Q: An arginine stands out at this site on the head-tail adaptor protein from Hyphomicrobiales, because both chains of the starting antibody Fv reach it.

The target sequence is: MSGIGALRHRLTHQTPLEVPDGAGGVARSFISVDMLWGAVEEVSTAYGLGEDRPRAARVLRVTVRAPNTIAAGDRLIHAGRVLAVESIIDADGRGRFHRIRCSEEQA

The starting design is: VH: QITLKESGPTLVKPTQTLTLTCTVSGFSGPYHVDNWIRQPPGKALEWLGVITKYDNKYYNAAFMSRLTITKDNSKNQVVLTMNNMDPVDTATYYCARMELLIDNQEEDYWGQGTLVTVSS VL: DIQMTQSPSSLSASVGDRVTITCKASQDIYNYLAWYQQKPGKAPKLLIYDASNRATGVPDRFSGSGYGTDFTFTISSLQPEDIATYFCQQSDDESSTFGQGTKLEIK

This is the structural model for those sequences.
Amino acid sequence: MSGIGALRHRLTHQTPLEVPDGAGGVARSFISVDMLWGAVEEVSTAYGLGEDRPRAARVLRVTVRAPNTIAAGDRLIHAGRVLAVESIIDADGRGRFHRIRCSEEQA
Amino acid sequence: QITLKESGPTLVKPTQTLTLTCTVSGFSGPYHVDNWIRQPPGKALEWLGVITKYDNKYYNAAFMSRLTITKDNSKNQVVLTMNNMDPVDTATYYCARMELLIDNQEEDYWGQGTLVTVSS
Amino acid sequence: DIQMTQSPSSLSASVGDRVTITCKASQDIYNYLAWYQQKPGKAPKLLIYDASNRATGVPDRFSGSGYGTDFTFTISSLQPEDIATYFCQQSDDESSTFGQGTKLEIK
């Protein structure tokens, strides 16, 4: 029996950083804060049929080892592609792995 | 500036255990990983393993039965232990730190290397 | 176990020449490929990471390209100080593997 994440891909973890934009507001930027390996699986689902999906978005499930500091709003970089972190759960119920739901932003 | 220096024995007998210590000096950025890499005389580089900031460890499958990498954060040291040494393990051993910089740039820092000879 | 096949094993070229070295991975490693320069008696130095990005302080004459299994390293105009052995390195699949090296000499 092969386990989830048998293929382990290199990932870069980024956190948001707000930077003043010079006009009284802020621009969101990201800084790299961790390098780790994890399983990356595309979730094979039909994209939404409603108006809340104006363009196609890929949904991915990433599994990584704990501990880590990955949180919703962060990014994971895989092979130069940006995966926006939406949610995290304890994948094995024992705190050894996190399952992370991500979406891939289109160019 | 980060400086790395390998220390340990330069001569080891077959079957003995090698312990090498990498001492890291200077101030490090927000994230790094520490590697052990060796190079037999006149031959290619051979990756032994890596330890991350969060103590995650990954080893070359060819060595994982006799290889351990640990960190001692109180001494800023990364330690390689390799059991059951054989003359084919004669090599220059390097520790290397890979840092993630702002804007996703990578930068490396290597120790000068230490030649370990395995001989009777 | 990912194997890296580097070619050629040795190369002789003149100052000003364009030099090309290739690496082939035994499986898809995406862009997780680095190029190192090693001068005699010295530790290696990172030149290129993620297949195409120059590390800090690396001259523009060094470049890399490729994705998946086939990768190319180029020196656009060879300089005398570029005498070295060059290695590729993959860092996917919870592992790292170096190529056999290419010894570069000046005619």

What holds them together?

A: Every structure and binding outcome here is computed, and none is measured. Numbering runs sequentially along each chain. That arginine, target Arg10, meets heavy-chain Glu106 and light-chain Tyr32, Ser91 and Asp92. The heavy chain also covers the target strand from Ser32 to Trp37.

Q: How would binding shift with heavy-chain Tyr31 to Phe, heavy-chain Asn104 to Asp and light-chain Tyr32 to Glu?

A: It is predicted to weaken greatly. The replacements remove groups that hydrogen-bond to the target: Tyr31 to Asp34 and Met35, Asn104 to Ser32, and Tyr32 to Arg10 and Ala79. The variant has no reliable pose, so the blame cannot be divided.

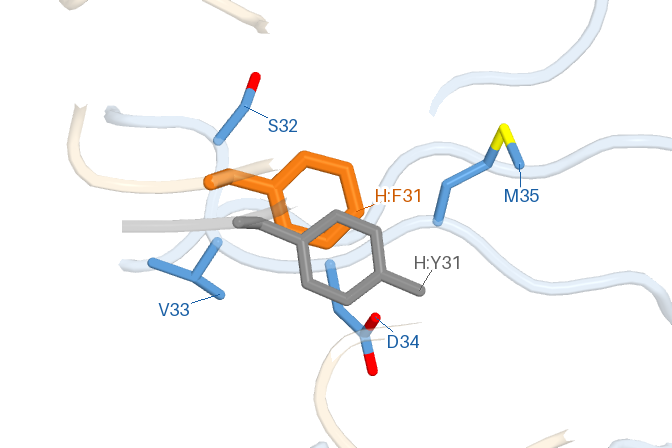
Heavy-chain Tyr31 to Phe beside target Ser32 through Met35, with the old side chain gray, the new one orange and target residues blue. Only one of the repeated predictions is pictured each time, with dashes for its possible hydrogen bonds; the text follows the consensus of the predictions, so the two can differ.

Q: Stronger, weaker or unchanged: heavy-chain Tyr54 to Arg, heavy-chain Leu100 to Phe and light-chain Tyr30 to Lys?

A: Weaker, as modelled. All three original residues rest against the target, the heavy-chain pair around Asp34 and the light-chain tyrosine on His9, His78 and Ala79. Where the new side chains sit is uncertain.

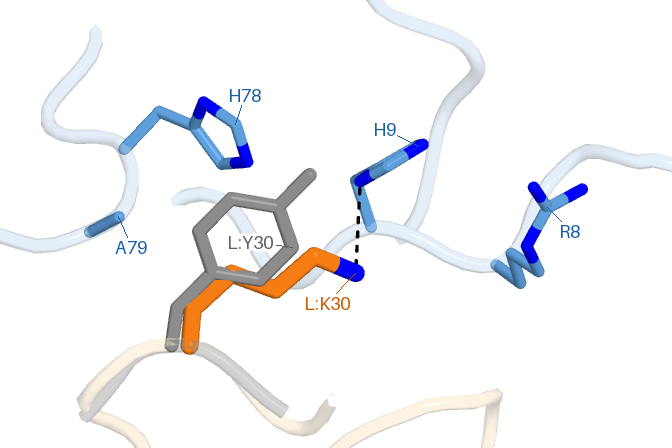
Light-chain Tyr30 to Lys near target His9, His78 and Ala79.

Q: Is heavy-chain Tyr54 to Arg favourable alone?

A: No, it is predicted to be unfavourable. This CDR-H2 tyrosine lies against target Asp34 and Thr69, whereas arginine forms a salt bridge with the first and a hydrogen bond with the second. Those contacts do not explain the loss, though a long, charged side chain may be costly to confine here.

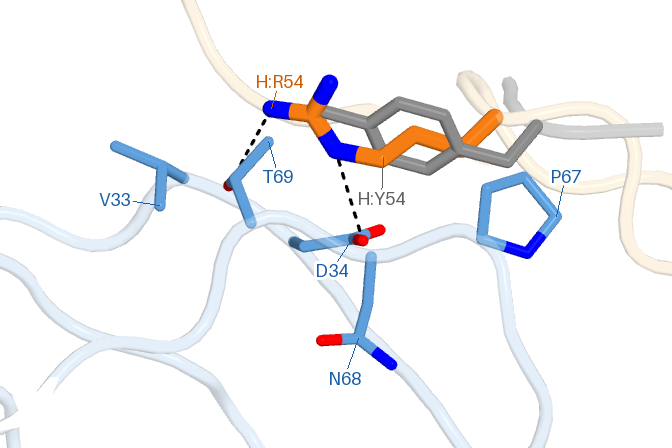
Heavy-chain Tyr54 to Arg near target Asp34 and Thr69.

Q: Suppose I claim that heavy-chain Leu101 to Ile, with light-chain Tyr30 to Lys and Asp92 to Glu, binds better. Do you agree?

A: I disagree; predicted binding is about equal. Light-chain Glu92 gains a hydrogen bond to target His9, but Lys30 touches only target Ala79, and heavy-chain Tyr31 loses contacts. Heavy-chain position 101 has little contact either way. The start remains the best design so far.

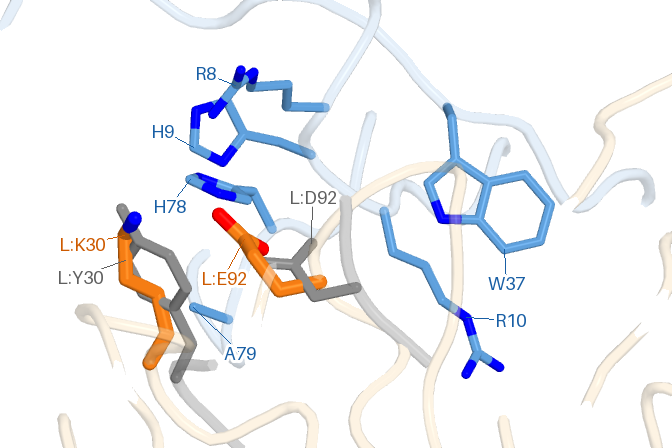
Light-chain Asp92 to Glu and Tyr30 to Lys near target His9, Arg10 and Ala79.

Q: What happens with heavy-chain Thr52 to Lys and Tyr54 to Lys?

A: Computed binding falls sharply, and no dependable pose emerges. Thr52 only grazes target Met35, while Tyr54 covers target Asp34 and Thr69. Two nearby lysines may crowd the loop and repel each other.

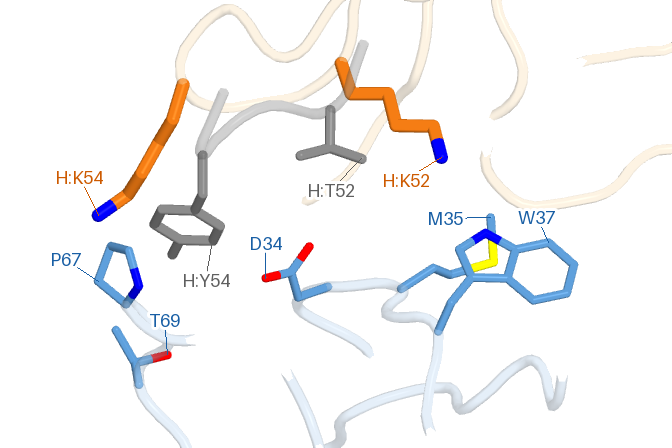
Heavy-chain Thr52 to Lys and Tyr54 to Lys near target Asp34, Met35 and Thr69.

Q: How would you class heavy-chain Glu106 to Leu, with light-chain Asn31 to Tyr and Tyr32 to Glu?

A: As a much weaker predicted binder, with an unresolved pose. Light-chain Asn31 has little contact to lose, but target Arg10 gives up both its Glu106 salt bridge and the Tyr32 ring. Both variants carrying light-chain Glu32 fare badly, though neither isolates it.

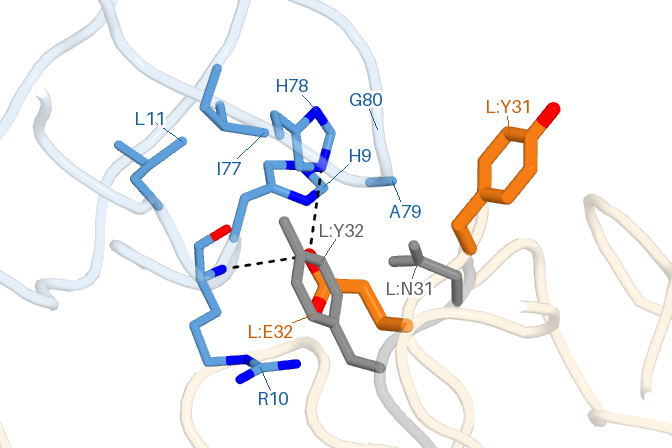
Light-chain Asn31 to Tyr and Tyr32 to Glu near target Arg10, His78 and Ala79.

Q: Is it favourable to combine heavy-chain Tyr31 to Phe and Asp103 to Pro with light-chain Asp92 to Tyr?

A: Yes, the prediction improves, and all three carry forward. In CDR-L3, Asp92 bonds to the backbone of target Arg10, whereas tyrosine lies against target His9, hydrogen-bonds to it, and bonds through its backbone to target Trp37. Heavy-chain Phe31 still covers target Val33 and Asp34 without the old hydrogen bonds, and position 103 makes no lasting contact before or after. The added ring may help, but the credit belongs to the set.

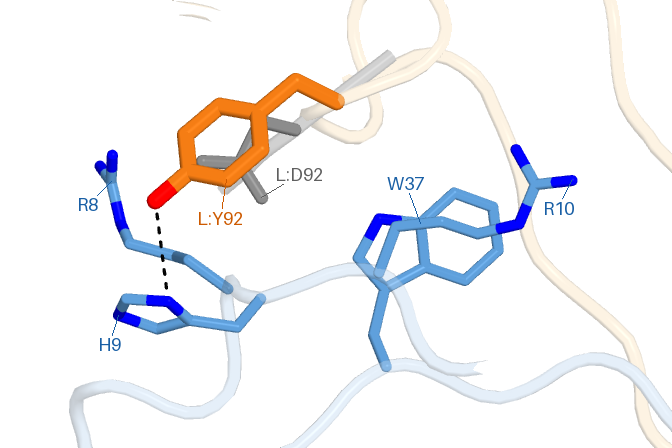
Light-chain Asp92 to Tyr near target His9, Arg10 and Trp37.

Q: Heavy-chain Tyr58 to Asn with light-chain Tyr32 to Trp beats that design: agree or disagree?

A: Disagree; it is expected to bind far worse. Tyr58 leans on target Trp37, and Tyr32 fits against target Arg10 and Ala79, bonding to their backbones. Losing one ring or enlarging the other could be responsible, but there is no trustworthy pose to consult.

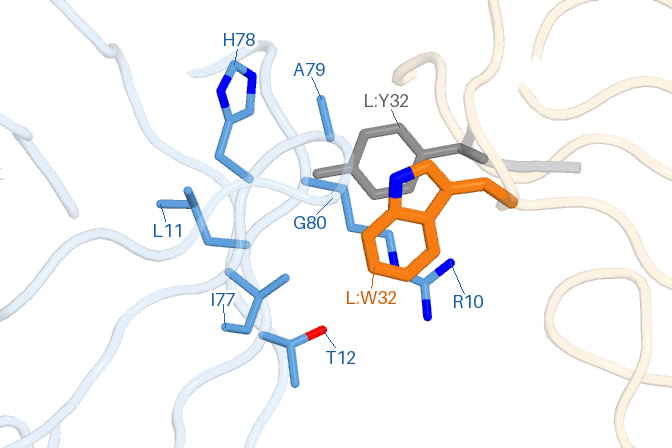
Light-chain Tyr32 to Trp near target Arg10 and Ala79.

Q: How does binding respond to heavy-chain Phe31 back to Tyr, Val50 to Tyr and Tyr54 to Lys?

A: It drops steeply in the prediction, leaving the pose uncertain. Tyr31 is accommodated in the starting design, so suspicion falls on the added bulk at 50, where valine has no consistent target contact, or on another positive residue at 54.

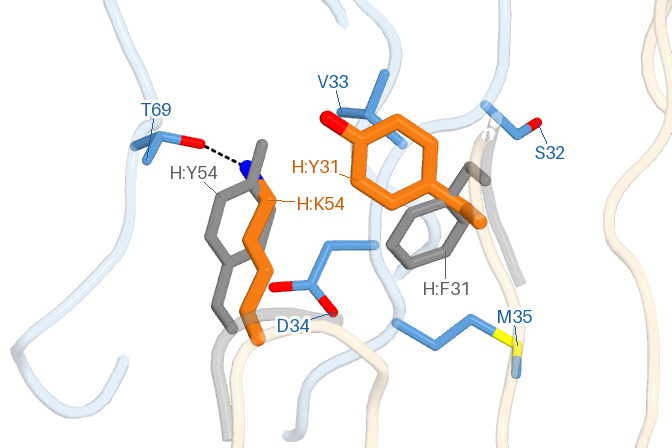
Heavy-chain Phe31 to Tyr and Tyr54 to Lys near target Val33, Asp34 and Thr69.

Q: Where does light-chain Ser91 to Glu belong: stronger, weaker or no change?

A: No predicted change, so serine stays. Its hydrogen bond to target Arg10 becomes a salt bridge, whose benefit may be offset by stripping water from the charges.

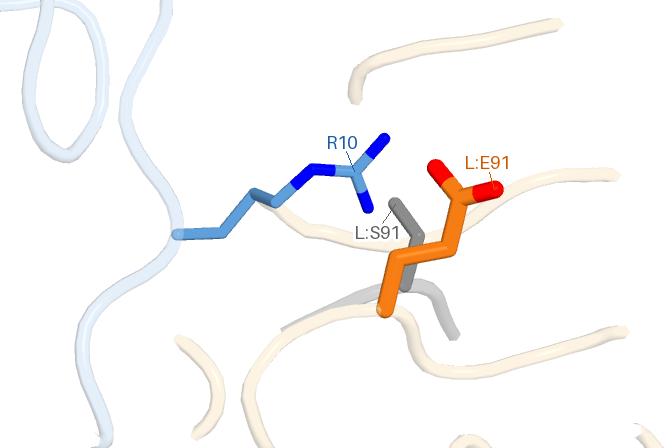
Light-chain Ser91 to Glu beside target Arg10.

Q: Is light-chain Ser91 to Arg a favourable replacement?

A: It is computed to be neutral and is not kept. It puts a like charge near target Arg10, and light-chain Tyr92 loses its backbone bond to target Trp37. Position 91 seems tolerant of either charge, which the contacts do not explain.

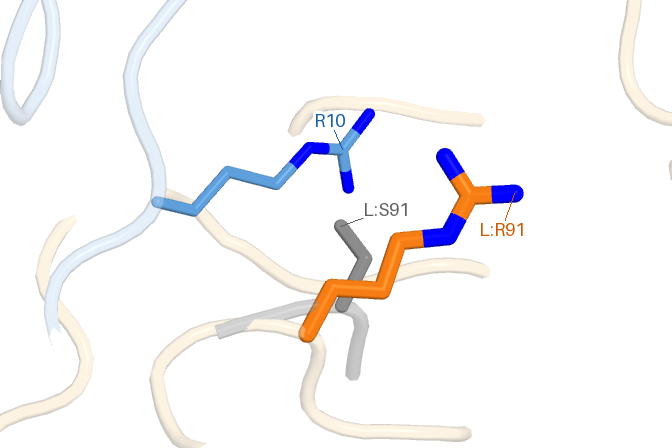
Light-chain Ser91 to Arg beside target Arg10.

Q: Would you agree that heavy-chain Lys53 to Asn improves on the best design so far?

A: I agree; predicted binding strengthens, and it is kept. Lysine has no settled contact, while asparagine bonds to the backbone of target Val33, nestles against target Asp34 and bonds to it through its own backbone. The shorter side chain seems to let CDR-H2 settle along the strand.

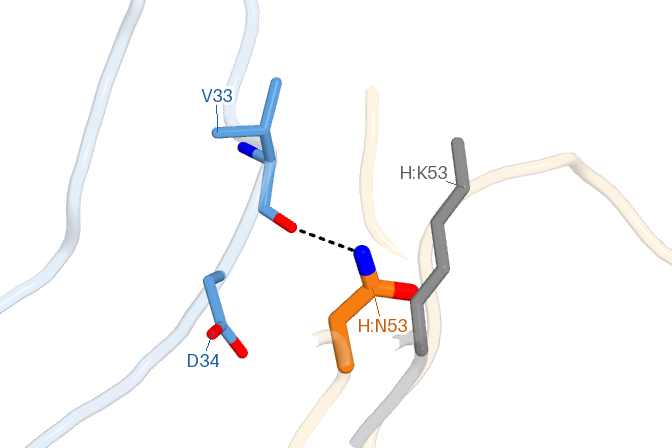
Heavy-chain Lys53 to Asn near target Val33 and Asp34.

Q: Which way does heavy-chain Val33 to Glu move binding?

A: Far downward, by prediction. This CDR-H1 position still touches target Met35 and gains a salt bridge to target Arg10, but light-chain Asp50 loses its own bridge to that arginine, and heavy-chain Tyr54 its backbone bond to target Asp34. Burying a charge beside methionine may cost more than the new pairing returns.

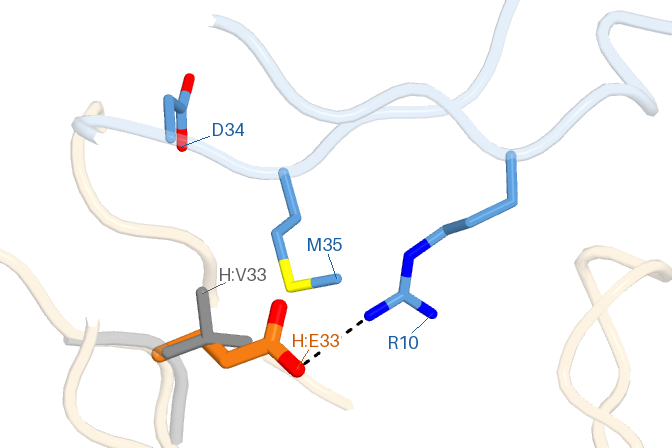
Heavy-chain Val33 to Glu near target Arg10 and Met35.

Q: Stronger, weaker or unchanged: heavy-chain Val33 to Tyr, Thr52 to Ser and Tyr54 to Ala?

A: About unchanged as modelled, so it is not adopted. Tyr33 keeps the contact with target Met35 and hydrogen-bonds to target Arg10. Ala54 touches target Asn68 in place of the ring's broader contacts, and Ser52, like threonine, only brushes the target. Heavy-chain Asn56 gains bonds while Leu101 loses its hold, perhaps cancelling out.

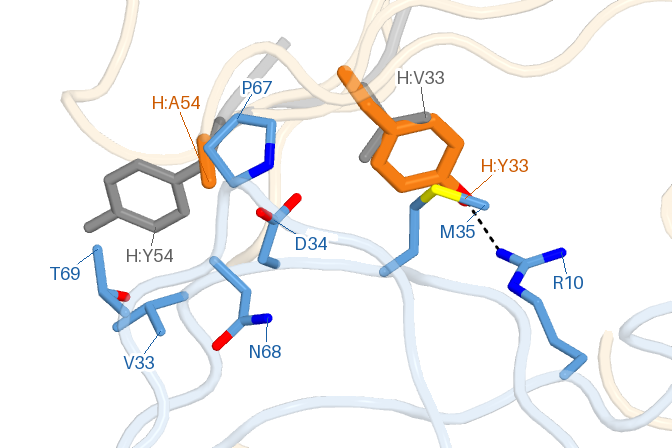
Heavy-chain Val33 to Tyr and Tyr54 to Ala near target Arg10, Met35 and Asn68.

Q: Are heavy-chain Thr52 to Trp, Asn53 to Arg and Leu100 to Ala favourable together?

A: No, they are predicted to be very unfavourable. Tryptophan spreads over target Val33 through Met35, but the pose moves, arginine lacks the hydrogen bonds of Asn53, and alanine falls short of the strand that Leu100 covers. Any of these could contribute.

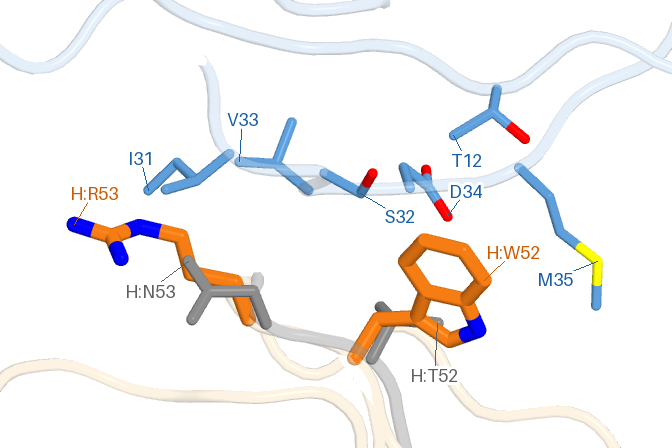
Heavy-chain Thr52 to Trp and Asn53 to Arg near target Val33 through Met35, with the old binder laid onto the new pose.

Q: Heavy-chain Val33 to Tyr and Tyr54 to Ala, keeping Thr52, make a better binder: agree or disagree?

A: Agree; predicted binding improves, and both are kept. Tyr33 again spans target Met35 and Arg10, and Ala54 meets target Asn68. Heavy-chain Asn56 and Lys57 gain bonds to target Arg65, although heavy-chain Asn53 and Leu101 lose some strand contacts. Only Thr52 separates this from the serine variant, and it now presses on target Met35, suggesting that its methyl group matters.

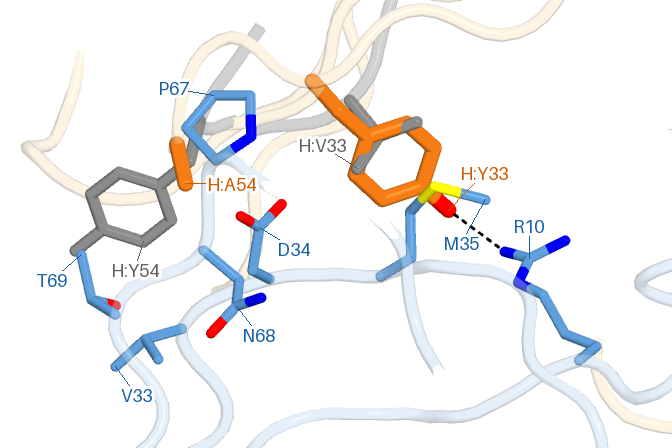
Heavy-chain Val33 to Tyr and Tyr54 to Ala near target Arg10, Asp34, Met35 and Asn68.

Q: Which design is best overall?

A: That variant, which is predicted to bind far better than the start. It carries heavy-chain Phe31, Tyr33, Asn53, Ala54 and Pro103, plus light-chain Tyr92.

Its sequence is: VH: QITLKESGPTLVKPTQTLTLTCTVSGFSGPFHYDNWIRQPPGKALEWLGVITNADNKYYNAAFMSRLTITKDNSKNQVVLTMNNMDPVDTATYYCARMELLIPNQEEDYWGQGTLVTVSS VL: DIQMTQSPSSLSASVGDRVTITCKASQDIYNYLAWYQQKPGKAPKLLIYDASNRATGVPDRFSGSGYGTDFTFTISSLQPEDIATYFCQQSYDESSTFGQGTKLEIK

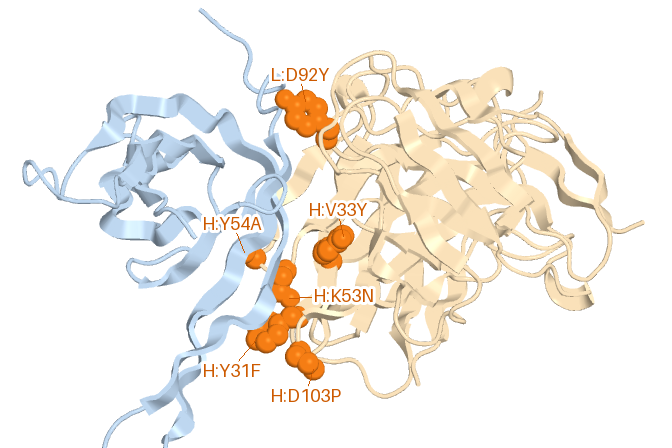
The final complex, with the target pale blue, the binder pale orange and side chains that differ from the start as orange spheres.

Q: What does this target want from a binder?

A: The predictions favour tyrosines around target His9 and Arg10, at light-chain 32 and 92 and heavy-chain 33, where they combine packing with hydrogen bonds. Along target Ile31 through Met35, they favour hydrophobic heavy-chain Phe31 and Leu100 beside compact Thr52, Asn53 and Ala54. Target Trp37 is met by heavy-chain Trp47, Val50 and Tyr58, and target Arg65 pairs with light-chain Glu94.

They disfavour a long positive residue at heavy-chain 54 and an acid at heavy-chain 33. Replacing light-chain Tyr32 also looks risky, though that evidence comes only from combined replacements. None of the single replacements that add a salt bridge improves predicted binding, so close-fitting, uncharged side chains look the better choice.